Interviewer: The target is flagellar assembly factor FliW: MHIETKYHGTVTVTNEQCLQFNNGIPSFEEEKTFALLPFGEEATPFYILQSTNEPGLAFVVMTPFTFFPDYEAKLSDQTVEDLAIADPAEVQLLVILTLKDTLQASTANLRGPIVVNTRTREAKQIALTETDYHTRHPLEAAQPAGQKGE

The starting antibody Fv is: VH: QVQLQESGPGLVKPSETLSLTCTVSGGGDRVYSLSWIRQPPGKGLEWIGYIFLLSLINYNPSLKSRVTISVDTAKNQFSLNLNSVTAADTAVYYCARVSLIQDDTGIQREIISVWGQGTPVTVSS VL: DIVMTQSPLSLPVTPGEPASMSCRSSQSLLASSGINFVDWYLQKPGQSPQLLIYLNSNRFSGVSDRFSGSGSGTNFTLKISRVEAEDVGVYYCMQNLRTHNTFGPGTKVDIK

Backbone model:
């Protein structure tokens, strides 16, 4: 499939590169399919989550474990059912970044991870409950555990 | 305030390589995203390419085979190389800061916010 | 590639009076969110371009409230409510929907 992208120009993507958001992403409920593209040429934890339909709609996302090794997302039974998760090994987590002028000044939304079923390629952004995580955790790993940013 | 200044040779021979640098000064802020734009004499503006967050590089498709954008992060200094130049590459060359702003939906967008002073380049025998 | 066009190419103006210029795109710049990805620049004589309006209707920091942008989809307008002598120069629109930014040919504003 050929798509127009914000950062990569016209690219050809495979089904394995696409994630299906059956209800879209909050505030973008009509955007059902996103391609997961590498941020740059180097292997990094950063990716671009690119709408396949709107070239100007893309999010910078990352795998959270590299910067937040103790990160945990408890999935509700409804989320497990909605994504047809049969095995914990099928779960991949991504978090959306709020970028600043530098990556080290940027923040991660640890309260609202994207949950991916790697077998089915279905994905959903969830809101964690019963947690001290918030939406703007600095990528610099100097923050004490449990401290909330504002 | 951040200030940008382009520098390089003003005259380049055909078939040679045009090499420019963009030096960032002032403000205390570093520049992490930057575009290169050119303006031929008496004509409009043409985007050459950019670097986003020091890592993601993209080029104008019509120039992609000849152009390289790079950065020296220690100096906060950006470079443009354009190979195999012809008279059509005669222009004023600008570097410009790409800033992030938040739109009404809360999504971050890139804008070309601050331009350098520009450096004229003539391609002639 | 998105082609941007502008009219008029030359716009003589009288200080104290309003002025208006148009920009058209070959493709819609309107996102489903309602945002239009057009930016406006002024290049004063002998100077580099400076940002006036981003995302159709937002004035950049330090830009006079005499400048306003409007329009949607493929048709956009920049207005100056009261022209001043310092407004002389070439006004460019640019699409910012895609990383390959493309500019219109410019509208040259001169005092009559």

Designer: Every structure and binding outcome here is computed, not measured.

Interviewer: With each chain numbered sequentially, the first step changes heavy S to N at position 55 and L to Q at 56. What happens?

Designer: Both original residues rest on target F39, the leucine also on Y7. Predicted affinity decreases sharply, and no reliable pose emerges. Glutamine may be too polar for that aromatic patch, though either mutation could be responsible.

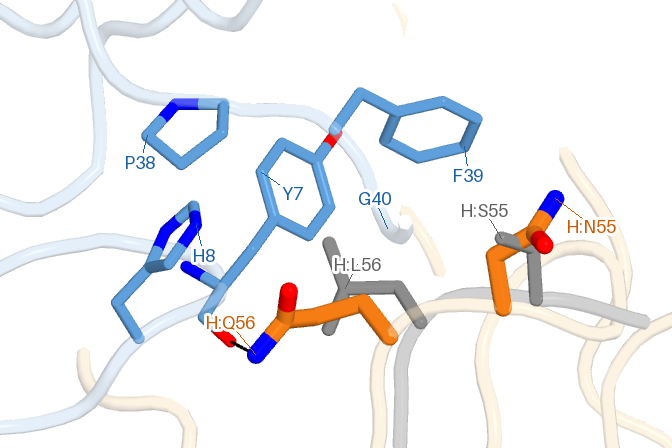
Heavy S55 to N and L56 to Q near target Y7 and F39, with old side chains gray, new ones orange and target residues blue. The close-ups each come from a single predicted structure, whose polar contacts are dashed; the text follows the consensus of the predictions, so the two can differ.

Interviewer: What about heavy N to I at position 58 and T to S at 105?

Designer: N58 grazes target Y7 and G9, and T105 grazes F28. The pair is predicted to be very harmful. There is no dependable structure, and such faint contacts don't explain the drop.

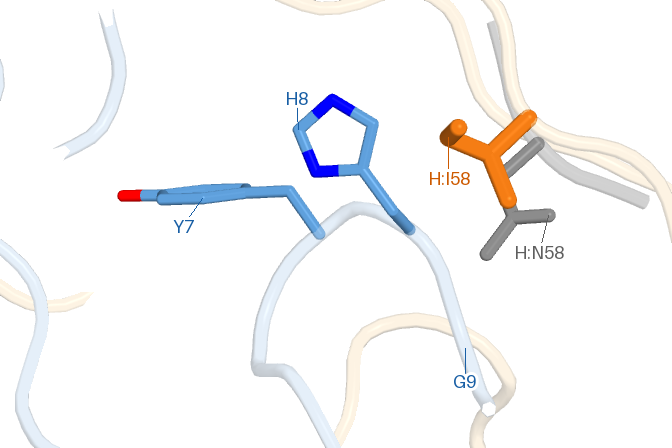
Heavy N58 to I beside target Y7, H8 and G9.

Interviewer: And heavy L to F at position 56, with light R to Q at 98?

Designer: L56 lies against target Y7 and F39, while R98 forms a salt bridge with target E4. Predicted affinity decreases, and the pose is uncertain. Extra bulk at 56 or glutamine at 98 could be the cause.

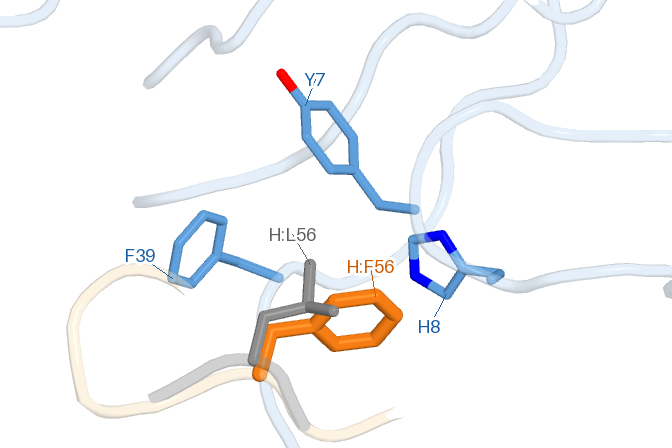
Heavy L56 to F beside target Y7, H8 and F39.

Interviewer: Next, heavy I to V at position 107 and light R to K at 98?

Designer: I107 touches target F28 and F59, and R98 pairs with E4. The step is predicted to be harmless but no gain, so the parent sequence stays. Valine keeps both neighbours and adds target L57; lysine touches E4 and P55 without the salt bridge. Similar side chains seem tolerated.

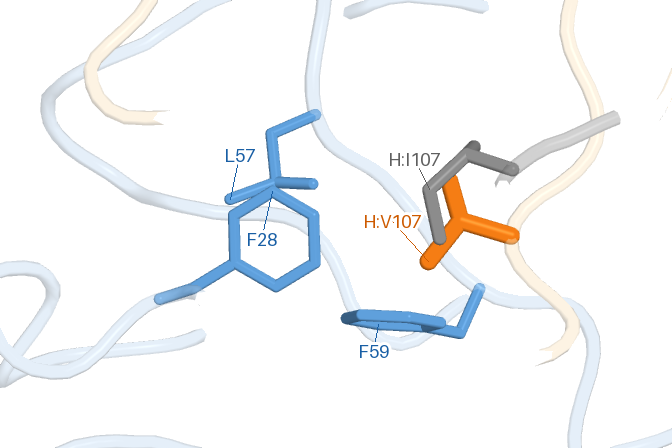
Heavy I107 to V among target F28, L57 and F59.

Interviewer: How about heavy E to D at position 110 and light T to S at 99?

Designer: Both contact target K6 and Y7. Predicted affinity increases, and both mutations enter the parent sequence. Aspartate retains the salt bridge to K6, serine retains a backbone hydrogen bond to it, and heavy L100 gains contacts with target K100 and D101. The slightly smaller side chains may let the loops settle better.

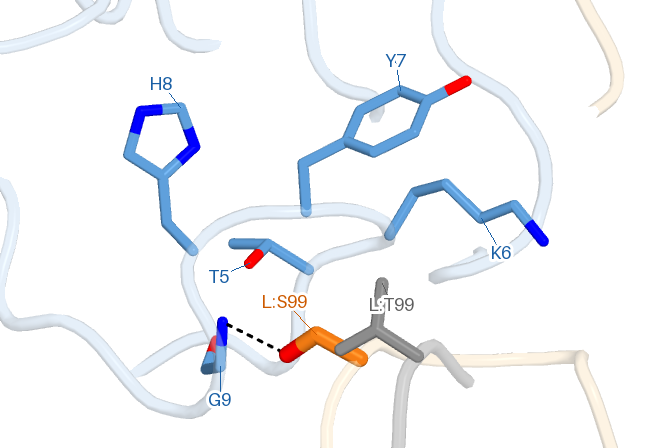
Light T99 to S beside target K6 and Y7.

Interviewer: Then heavy L to N at position 56 and light S to A at 99?

Designer: L56 meets target Y7, H8 and F39; S99 meets K6 and Y7. This variant is predicted to bind far more weakly, with no trustworthy pose. Polarity at 56 is again a suspect, but the lost serine hydroxyl could matter.

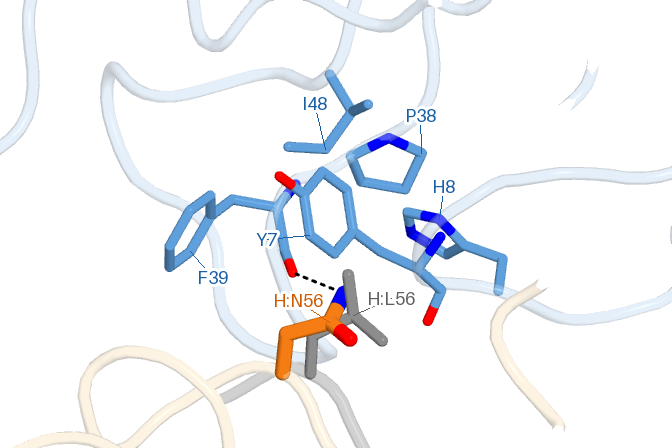
Heavy L56 to N near target Y7, H8 and F39.

Interviewer: What of heavy N to S at position 58 and light S to P at 99?

Designer: N58 leans on target H8, and S99 bonds to the K6 backbone. Together the mutations are predicted to be harmful. S58 only brushes the target, and the backbone bond at 99 disappears, plausibly because proline has no amide hydrogen.

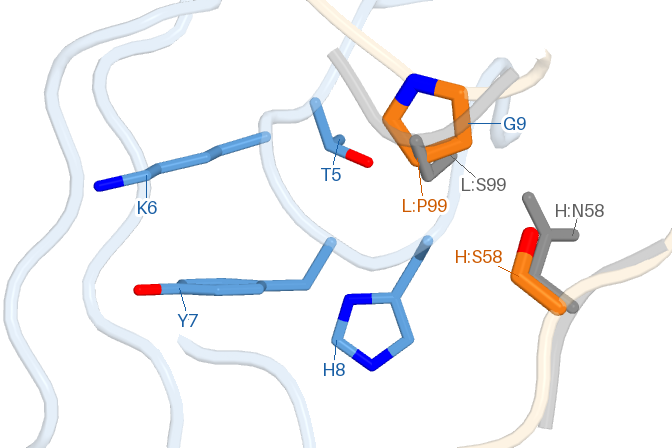
Light S99 to P and heavy N58 to S along target T5 through G9.

Interviewer: Suppose we take heavy Y to F at position 50 and light R to F at 98?

Designer: Y50 touches target Y7 and bonds to its backbone; R98 pairs with target E4 and touches P55. Predicted affinity is about unchanged, so neither mutation is kept. The phenylalanines lose the hydrogen bond and salt bridge but keep the same neighbours, suggesting that packing matters more here.

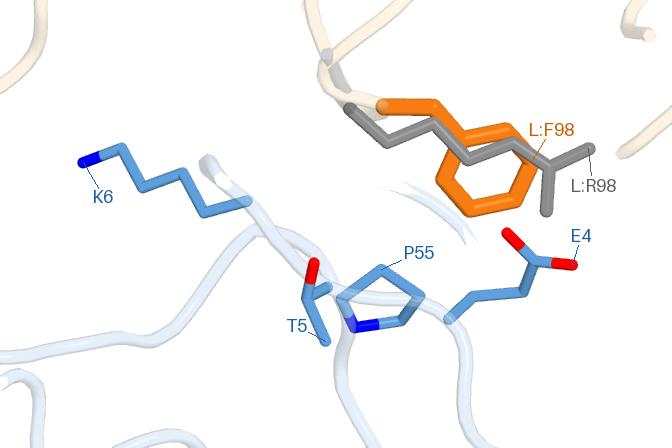
Light R98 to F near target E4 and P55.

Interviewer: And heavy L to Y at position 53, with light S back to T at 99?

Designer: L53 touches target F39, and S99 touches K6 and Y7. Predicted affinity decreases. Tyrosine adds hydrogen bonds to target K100, L103 and S106, but threonine loses Y7, and heavy L100 loses its bond to target D101. The reversion may undo part of the earlier gain.

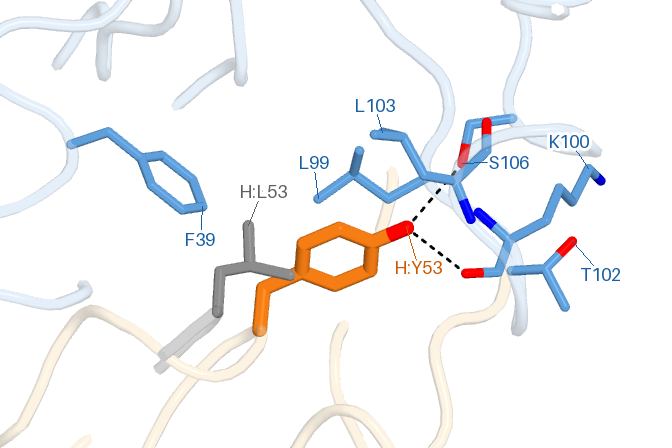
Heavy L53 to Y among target F39, K100, L103 and S106.

Interviewer: What follows from light S to D at position 32 and L to S at 97?

Designer: S32 hydrogen-bonds to target E54, while L97 skims K6, P55 and G56. The variant is predicted to bind more weakly. S97 gains a backbone bond to target G56, but the aspartate leaves E54 and sits near target E31, where like charges may repel.

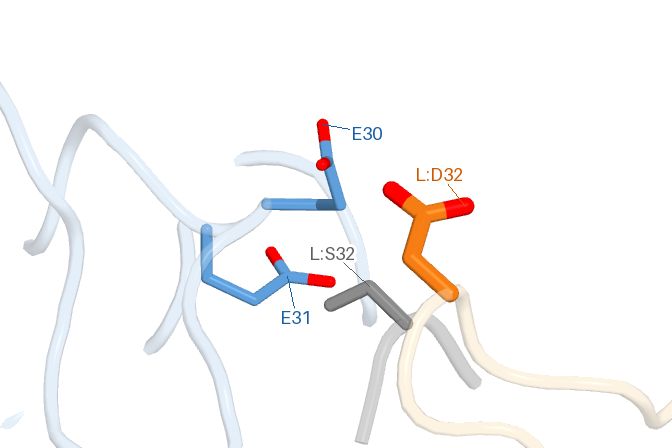
Light S32 to D near target E30 and E31, with the old binder laid onto the new pose.

Interviewer: How does heavy Q to N at position 102 fare?

Designer: Q102 rests against target T98. This mutation is predicted to be helpful and joins the parent sequence. Asparagine bonds to the target L99 backbone, heavy D104 gains a salt bridge with target R136, and heavy Q108 gains contacts with target Y7 and A58, although heavy D110 loses its salt bridge. The shorter amide probably seats the loop better.

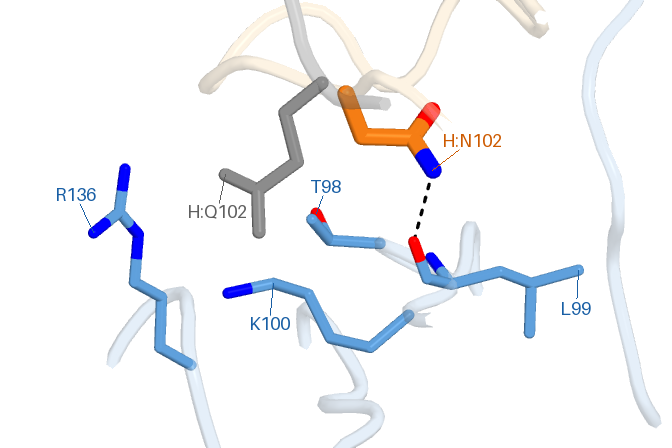
Heavy Q102 to N near target T98, L99 and R136.

Interviewer: And heavy Q to L at position 108, with light A to V at 31?

Designer: Q108 nestles among target Y7, A58, F59 and V60; A31 hardly reaches target E54. Predicted affinity decreases. Leucine keeps Y7, V60 and the A58 backbone bond, and valine stays peripheral. Elsewhere, heavy F52 loses target F39 and heavy L100 loses K100 and D101, which may outweigh the new bonds around target K6 and Y7.

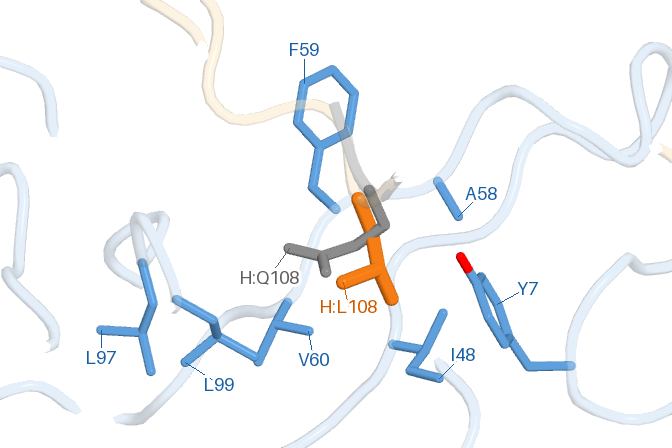
Heavy Q108 to L among target Y7, A58, F59 and V60.

Interviewer: What about heavy L to F at position 100 and light S to Y at 33?

Designer: L100 contacts target L99, K100 and D101, and S33 touches target F28. The result is predicted to bind more tightly, so the parent sequence takes both. Phenylalanine keeps only L99, whereas tyrosine covers target F28, G56 and L57 and bonds to the G56 backbone. Heavy Y32 also gains target L103 and Q104. Broader packing may explain it, though neither mutation is tested alone.

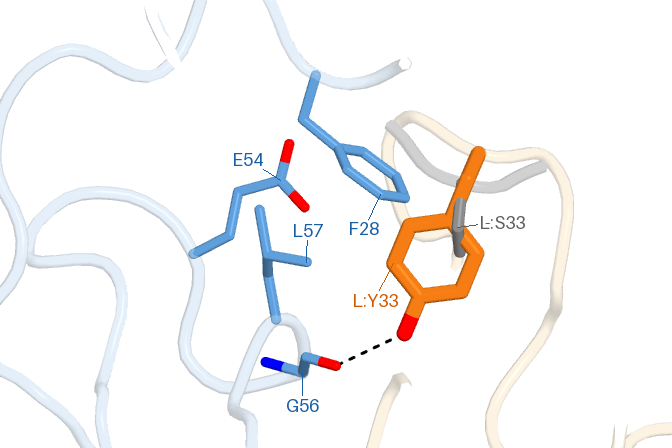
Light S33 to Y beside target F28, G56 and L57.

Interviewer: And heavy L to Y at position 56, with T to S at 105?

Designer: L56 touches target Y7, H8, F39 and I48, while T105 brushes F59. The step is predicted to be harmful. Serine changes little, but tyrosine loses F39 and I48, suggesting that the ring fits this patch less well than leucine.

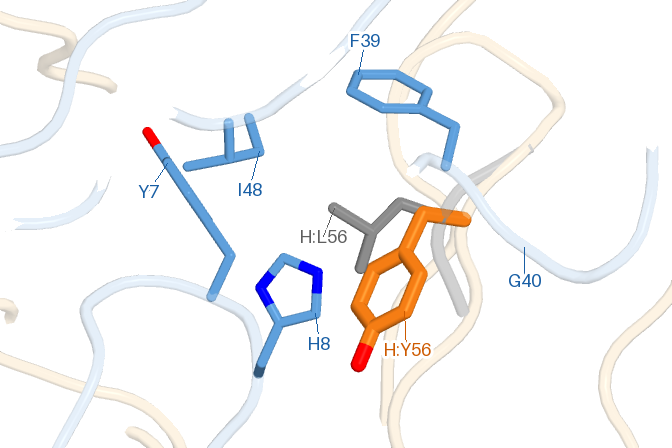
Heavy L56 to Y near target Y7, H8, F39 and I48.

Interviewer: Which design comes out best?

Designer: It carries heavy F100, N102 and D110 with light Y33 and S99, and is predicted to bind far more tightly than the start, in a confidently modelled pose: VH: QVQLQESGPGLVKPSETLSLTCTVSGGGDRVYSLSWIRQPPGKGLEWIGYIFLLSLINYNPSLKSRVTISVDTAKNQFSLNLNSVTAADTAVYYCARVSFINDDTGIQRDIISVWGQGTPVTVSS VL: DIVMTQSPLSLPVTPGEPASMSCRSSQSLLASYGINFVDWYLQKPGQSPQLLIYLNSNRFSGVSDRFSGSGSGTNFTLKISRVEAEDVGVYYCMQNLRSHNTFGPGTKVDIK

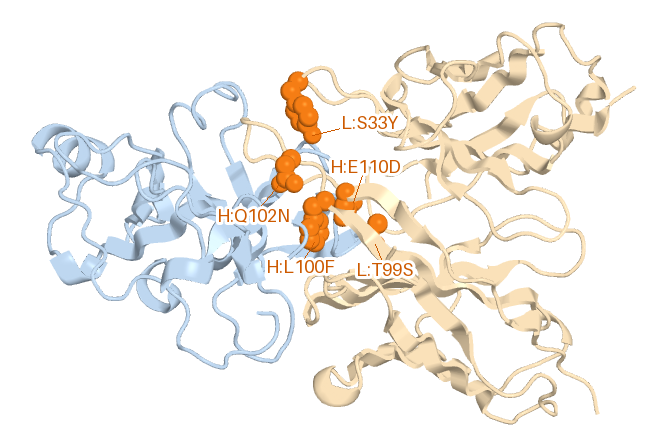
The final complex, with the target pale blue, the binder pale orange and the changed side chains as orange spheres.

Interviewer: So what does this target want from a binder?

Designer: The predictions favor hydrophobic cover for target Y7 and F39: aromatic rings at heavy 50 and 52, and leucines at 53 and 56. Around target F28 and L57 they favor isoleucine or valine at heavy 107 and tyrosine at light 33, with phenylalanine at heavy 100 against target L99.

They also favor compact polar partners: asparagine at heavy 102 for the target L99 backbone, aspartates at heavy 104 and 110 for target R136 and K6, and serines at light 32 and 99 for target E54 and the K6 backbone. Heavy N58 and Q108 seem worth keeping, while the salt bridge at light 98 appears dispensable.

Although the evidence comes from paired mutations, the predictions argue against polar or aromatic replacements at heavy 56, an acid at light 32 and proline at light 99.